The target was a [NiFe] hydrogenase assembly HybE family chaperone from Novosphingobium.

Target sequence: MSDQAEPWASQVEAVFADIAQTRMVGVPVMNDALGVTMCGACERDGWRLGVLITPWFMNVLAFGPDDEAPARVGEKRHIALPSGAYEAIRGHEEALGFYWAISLFSPMFEFETMEVAIATADAAMAEIMTTPPAPAPEPKPALSRRALFRLNREYAA

Starting minibinder sequence: RDEIIEEFLEELEKRADDFEKYRKRVEDSGDPAAKEELRQTQNALVEMLILYLSGEFEAAKEVYRQYFQ

All structures and binding effects here were computed, and would need to be confirmed by experiment.

## Step 1: R23K and E47L

Mutating binder residues R23 to lysine and E47 to leucine left predicted binding essentially unchanged. On helix 1, lysine preserved the salt bridge with target E110. On helix 2, leucine gave up the salt bridge with target K76 but lay against G74 and I89, suggesting that this charge pair was dispensable. The starting design remained the current lead.

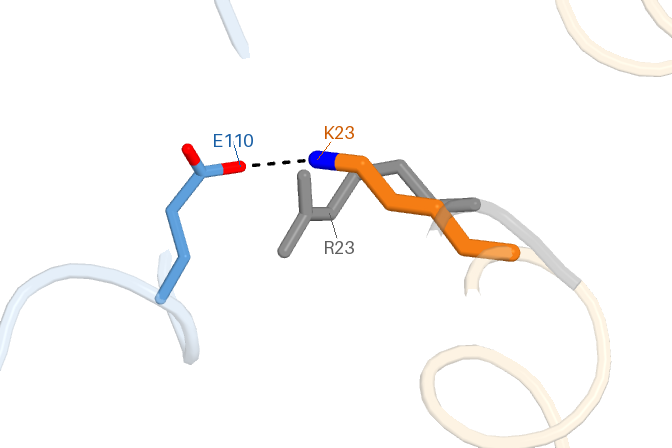
R23K beside target E110, with the old side chain in gray, the new one in orange and target residues in blue. These views use one predicted model apiece and draw its polar contacts as dashes; only those that persist from model to model count as bonds in the text.

## Step 2: Q42N and L53V

Q42N and L53V, both on helix 2, brought no appreciable predicted gain or loss. Where glutamine had only grazed the target, asparagine formed hydrogen bonds with its S103 and the backbone of S106. The smaller valine traded target W56 for I19, retaining the contact with M24 and the backbone hydrogen bond to target R23. Neither mutation was kept.

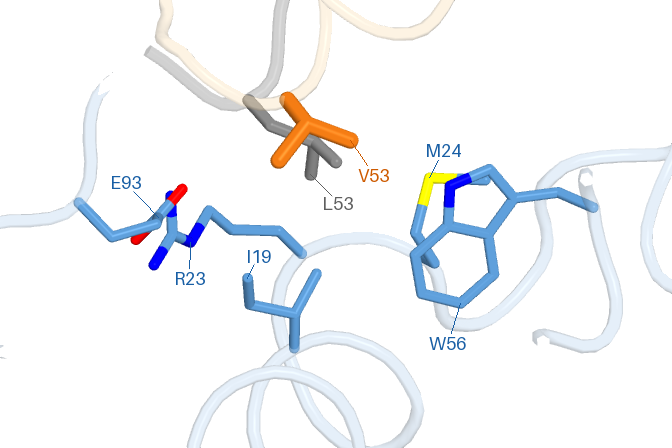
L53V with target I19, R23, M24 and W56.

## Step 3: E20P and I50D

With E20P and I50D, predicted affinity stayed about level. Proline removed a negative charge close to target E110 and touched both that residue and F109. Aspartate lost the isoleucine's hydrophobic contact with target I89. The binder also settled into a different position, so opposing effects may have cancelled, and the pair was dropped.

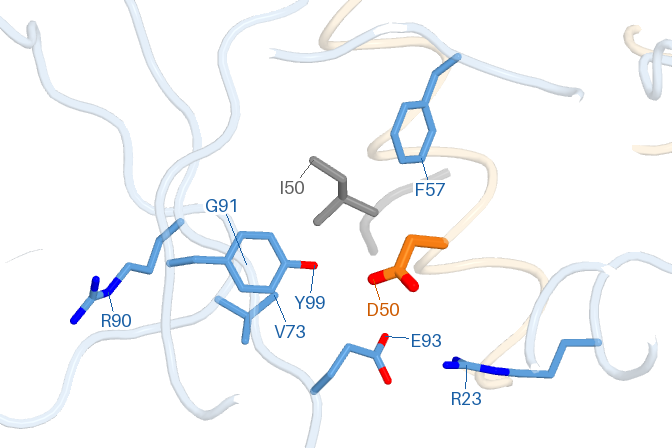
I50D with target R23, F57, V73 and Y99.

## Step 4: L49W and L53D

Together, L49W and L53D were expected to reduce affinity, and were discarded. The bulky tryptophan reached target M24, V29 and W56 in place of F57. Aspartate retained the backbone hydrogen bond to target R23 but lost the leucine's contacts with M24 and W56. A charge in this hydrophobic patch was a plausible cost, although the tryptophan may have contributed too.

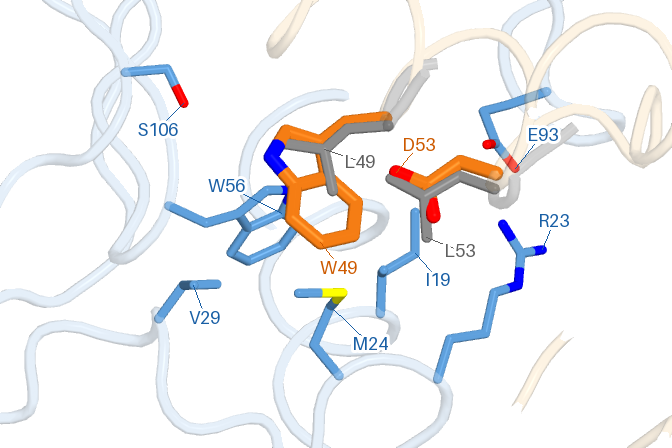
L49W and L53D among target R23, M24, V29 and W56.

## Step 5: D17R

D17R, on helix 1, gave a predicted gain and became the current lead. Aspartate had made no lasting contact, whereas the longer arginine reached target F109, whose aromatic ring offered a suitable surface for its aliphatic stem and flat guanidinium group. Binder Q42 also gained hydrogen bonds to target S103 and the L104 backbone, while binder S54 and E56 lost contacts. The benefit may therefore have been partly indirect.

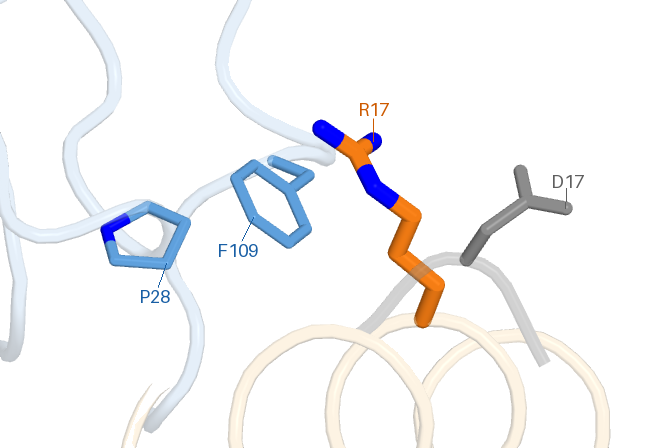
D17R near target P28 and F109.

## Step 6: I50T

Predicted binding was reduced by I50T, so isoleucine stayed. Threonine still touched target I89, but it is smaller and more polar, and probably covered this hydrophobic surface less well. The neighboring binder residues L49 and L53 also lost their contacts with target F57 and I19, respectively.

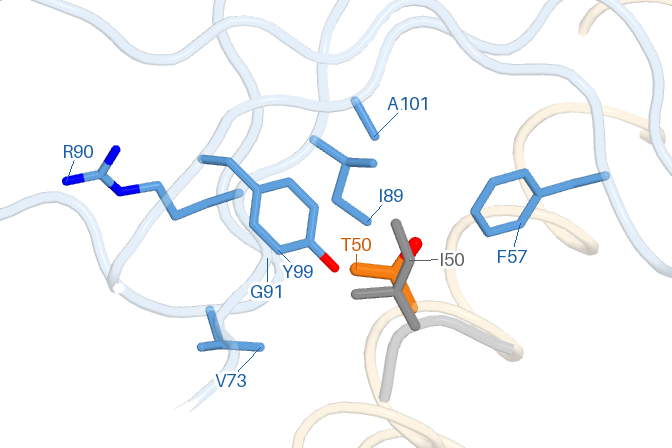
I50T with target F57, I89, Y99 and A101.

## Step 7: E47D

Shortening E47 to aspartate made little difference to predicted affinity. Both the salt bridge with target K76 and the contact with I89 survived. Binder I50 picked up contacts while R17 and N43 lost some, with no net benefit, and glutamate was retained.

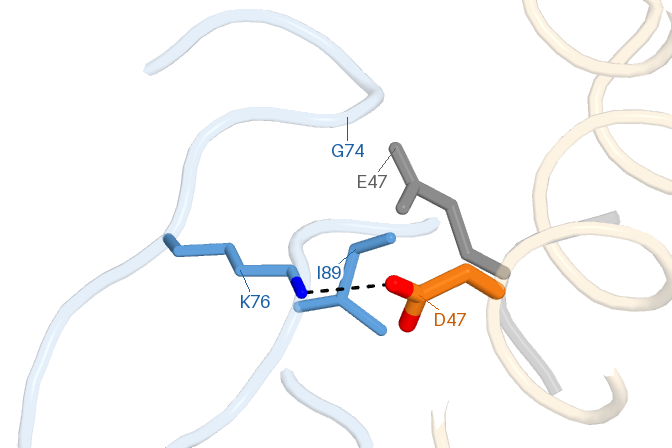
E47D beside target G74, K76 and I89.

## Step 8: E20Y and V46T

Combining E20Y and V46T produced a large predicted gain, and both entered the current lead. Tyrosine gave up a hydrogen bond to the backbone of target E110, but set an uncharged ring against F109 and E110 where an acid had been. Threonine, close to valine in shape, kept the contacts with target I89 and S103 and added a hydrogen bond to S103. Both changes made chemical sense, and their contributions could not be separated.

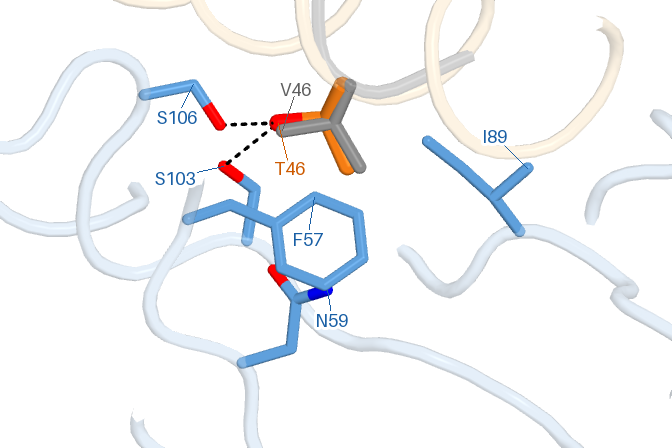
V46T with target I89, S103 and S106.

## Step 9: R39Y

For R39Y, on helix 2, predicted binding was unchanged. Arginine had formed a salt bridge with target E87, and tyrosine found no stable partner. That bridge apparently added little, as is common for charge pairs exposed to water. The mutation was not adopted.

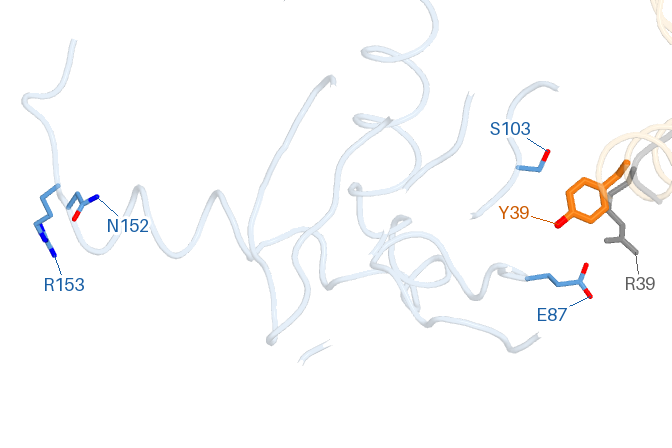
R39Y near target E87 and S103.

## Step 10: Y20K and E47T

A predicted loss followed from Y20K with E47T, and both were rejected. Lysine only brushed target F109, which tyrosine had rested against, and binder R17 lost its contact with the same ring. Threonine stayed on target I89 without the K76 salt bridge. Because that bridge had seemed dispensable in step 1, removing the tyrosine was the likelier cause.

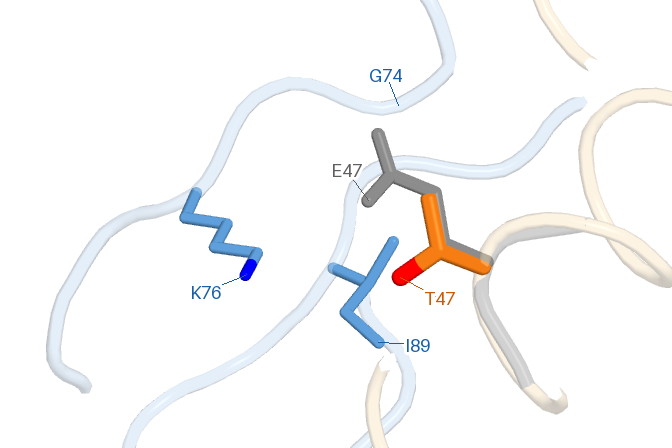
E47T beside target G74, K76 and I89.

## Step 11: R17Y

R17Y was expected to leave affinity about the same. Tyrosine lay against target F109 just as arginine had, suggesting that reaching the ring mattered more here than a positive charge. The current lead kept its arginine.

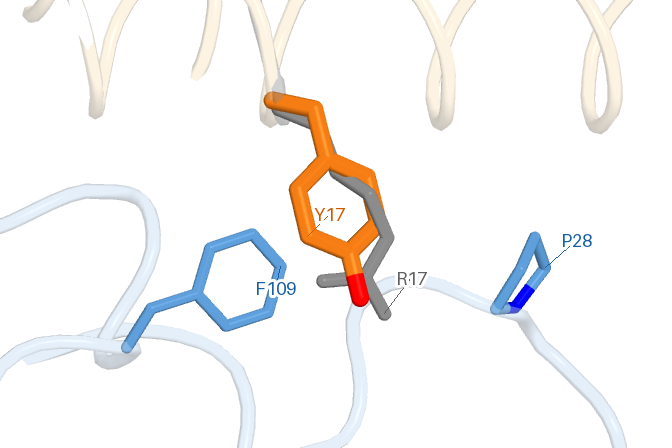
R17Y near target P28 and F109.

## Step 12: A16Y

Enlarging helix 1 residue A16 to tyrosine reduced predicted binding. The ring kept alanine's contact with target P107, reached V29 and formed a hydrogen bond with S106, but binder R17 came away from target F109. The extra bulk may have disturbed the seating of the helix, and alanine was retained.

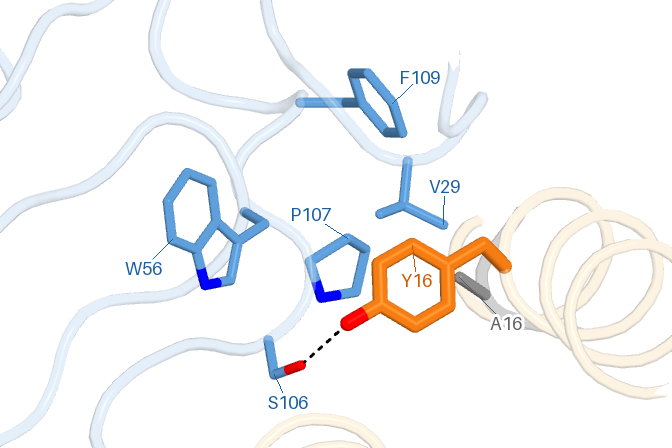
A16Y among target V29, S106, P107 and F109.

## Step 13: Y67H

Predicted binding was improved by Y67H, which joined the current lead. Neither tyrosine nor histidine at this helix 3 position touched the target consistently, so the contacts did not explain the gain.

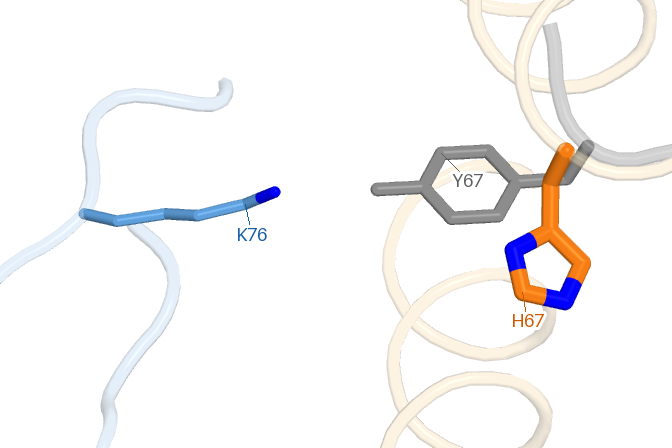
Y67H with target K76.

## Step 14: Q42N

On its own, Q42N led to a predicted loss and was set aside. Glutamine had been hydrogen-bonded to the side chain of target S103 and the backbones of S103 and L104. The shorter asparagine kept the side-chain bond but exchanged those backbone partners for S106. It may have cost less in step 2 because glutamine had not yet formed this network, though L53V was also present then.

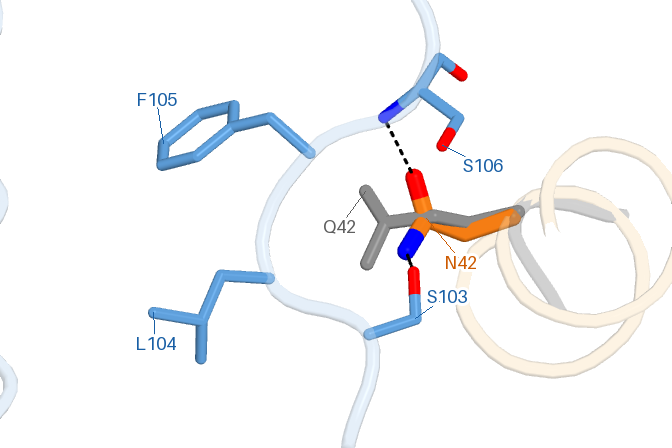
Q42N along target S103, L104, F105 and S106.

## Step 15: I50K and Y52F

I50K and Y52F, both on helix 2, were expected to reduce affinity sharply. Lysine left target I89 for A101 and a hydrogen bond with Y99, bringing a charge into largely hydrophobic surroundings. Phenylalanine lacked the hydroxyl through which tyrosine could bond to the backbone of target R23, and that contact disappeared. Binder Q42 and T46 lost hydrogen bonds as well. Either mutation could have been responsible, and neither was kept.

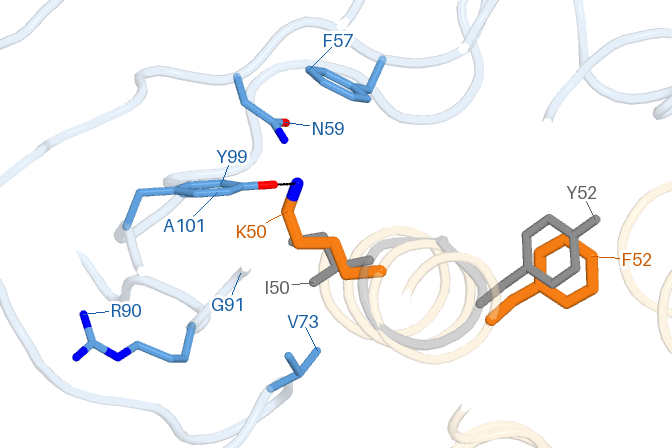
I50K and Y52F with target F57, Y99 and A101.

## Step 16: R23E

Reversing the charge at binder position 23 with R23E lowered predicted affinity. Arginine had formed a salt bridge with target E110 and a hydrogen bond to the P107 backbone. Glutamate lost both and put a like charge near E110, which a new salt bridge with target R146 apparently failed to offset. Arginine stayed.

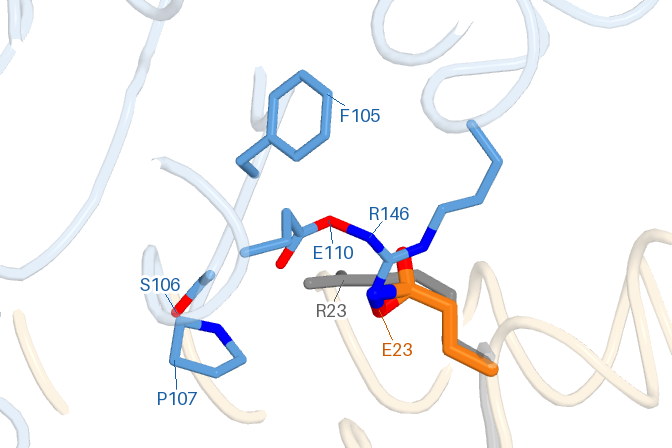
R23E with target P107, E110 and R146.

## Step 17: Q42A

Trimming Q42 to alanine left predicted binding much as it was, and the change was not adopted. The glutamine's side-chain network vanished, leaving a hydrogen bond from the binder backbone to target S103, while binder T46 gained contact with target F57. Lost hydrogen bonds alone therefore could not explain step 14. A poorly fitting polar group may have been worse than none.

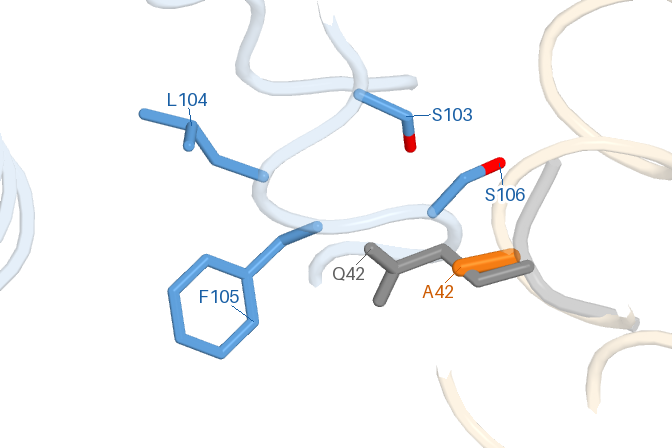
Q42A along target S103, L104, F105 and S106.

## Step 18: R1E and L51I

The pairing of R1E and L51I caused a large predicted loss and was discarded. At the binder's N-terminus, glutamate lost the hydrogen bond that arginine had made to the backbone of target V25. On helix 2, isoleucine, which branches closer to the backbone than leucine, only skimmed target V73. Binder R23 also lost its bond to target P107. The damage could not be assigned to either mutation alone.

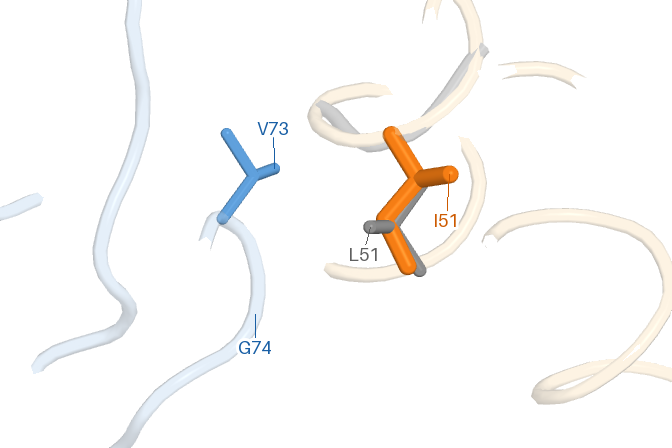
L51I beside target V73 and G74.

## Final design and target preferences

The best design was the lead from step 13, carrying D17R, E20Y, V46T and Y67H. Its modelled interface was a confident prediction, and its expected affinity was far above that of the starting design.

Final sequence: RDEIIEEFLEELEKRARDFYKYRKRVEDSGDPAAKEELRQTQNALTEMLILYLSGEFEAAKEVYRQHFQ

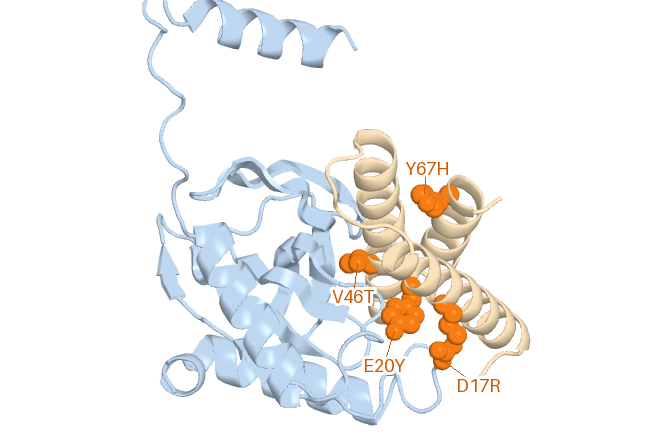
The final complex, with the target in pale blue, the binder in pale orange and the side chains that differ from the start as orange spheres.

Along helix 1, the predictions favored covering the target's P107 to E110 loop. That meant a small residue at binder position 16, arginine or tyrosine at 17 to reach target F109, and a positive charge at 23 facing E110. Tyrosine at 20 belonged to the best design, though it was only ever changed alongside another residue.

Along helix 2, they favored hydrophobic side chains at binder positions 49, 50, 51 and 53, against target I19, M24, W56, F57, V73 and I89. The best design supplemented these with hydrogen bonds from T46 to target S103 and S106, and from Y52 and the N-terminal R1 to the target backbone at R23 and V25. Position 42 accepted glutamine or alanine, and the salt bridges from positions 39 and 47 appeared optional. Histidine was preferred to tyrosine at 67, for no evident reason at the interface.

The single mutations to avoid, by these predictions, were a bulky ring at binder position 16, an acid at 23, threonine at 50 and, in the later lead, asparagine at 42. Charges in the hydrophobic patch were also suspect, as were changes to R1, L49, L51 and Y52, but that evidence came from paired mutations, and aspartate at 50 was tolerated in one repositioned complex.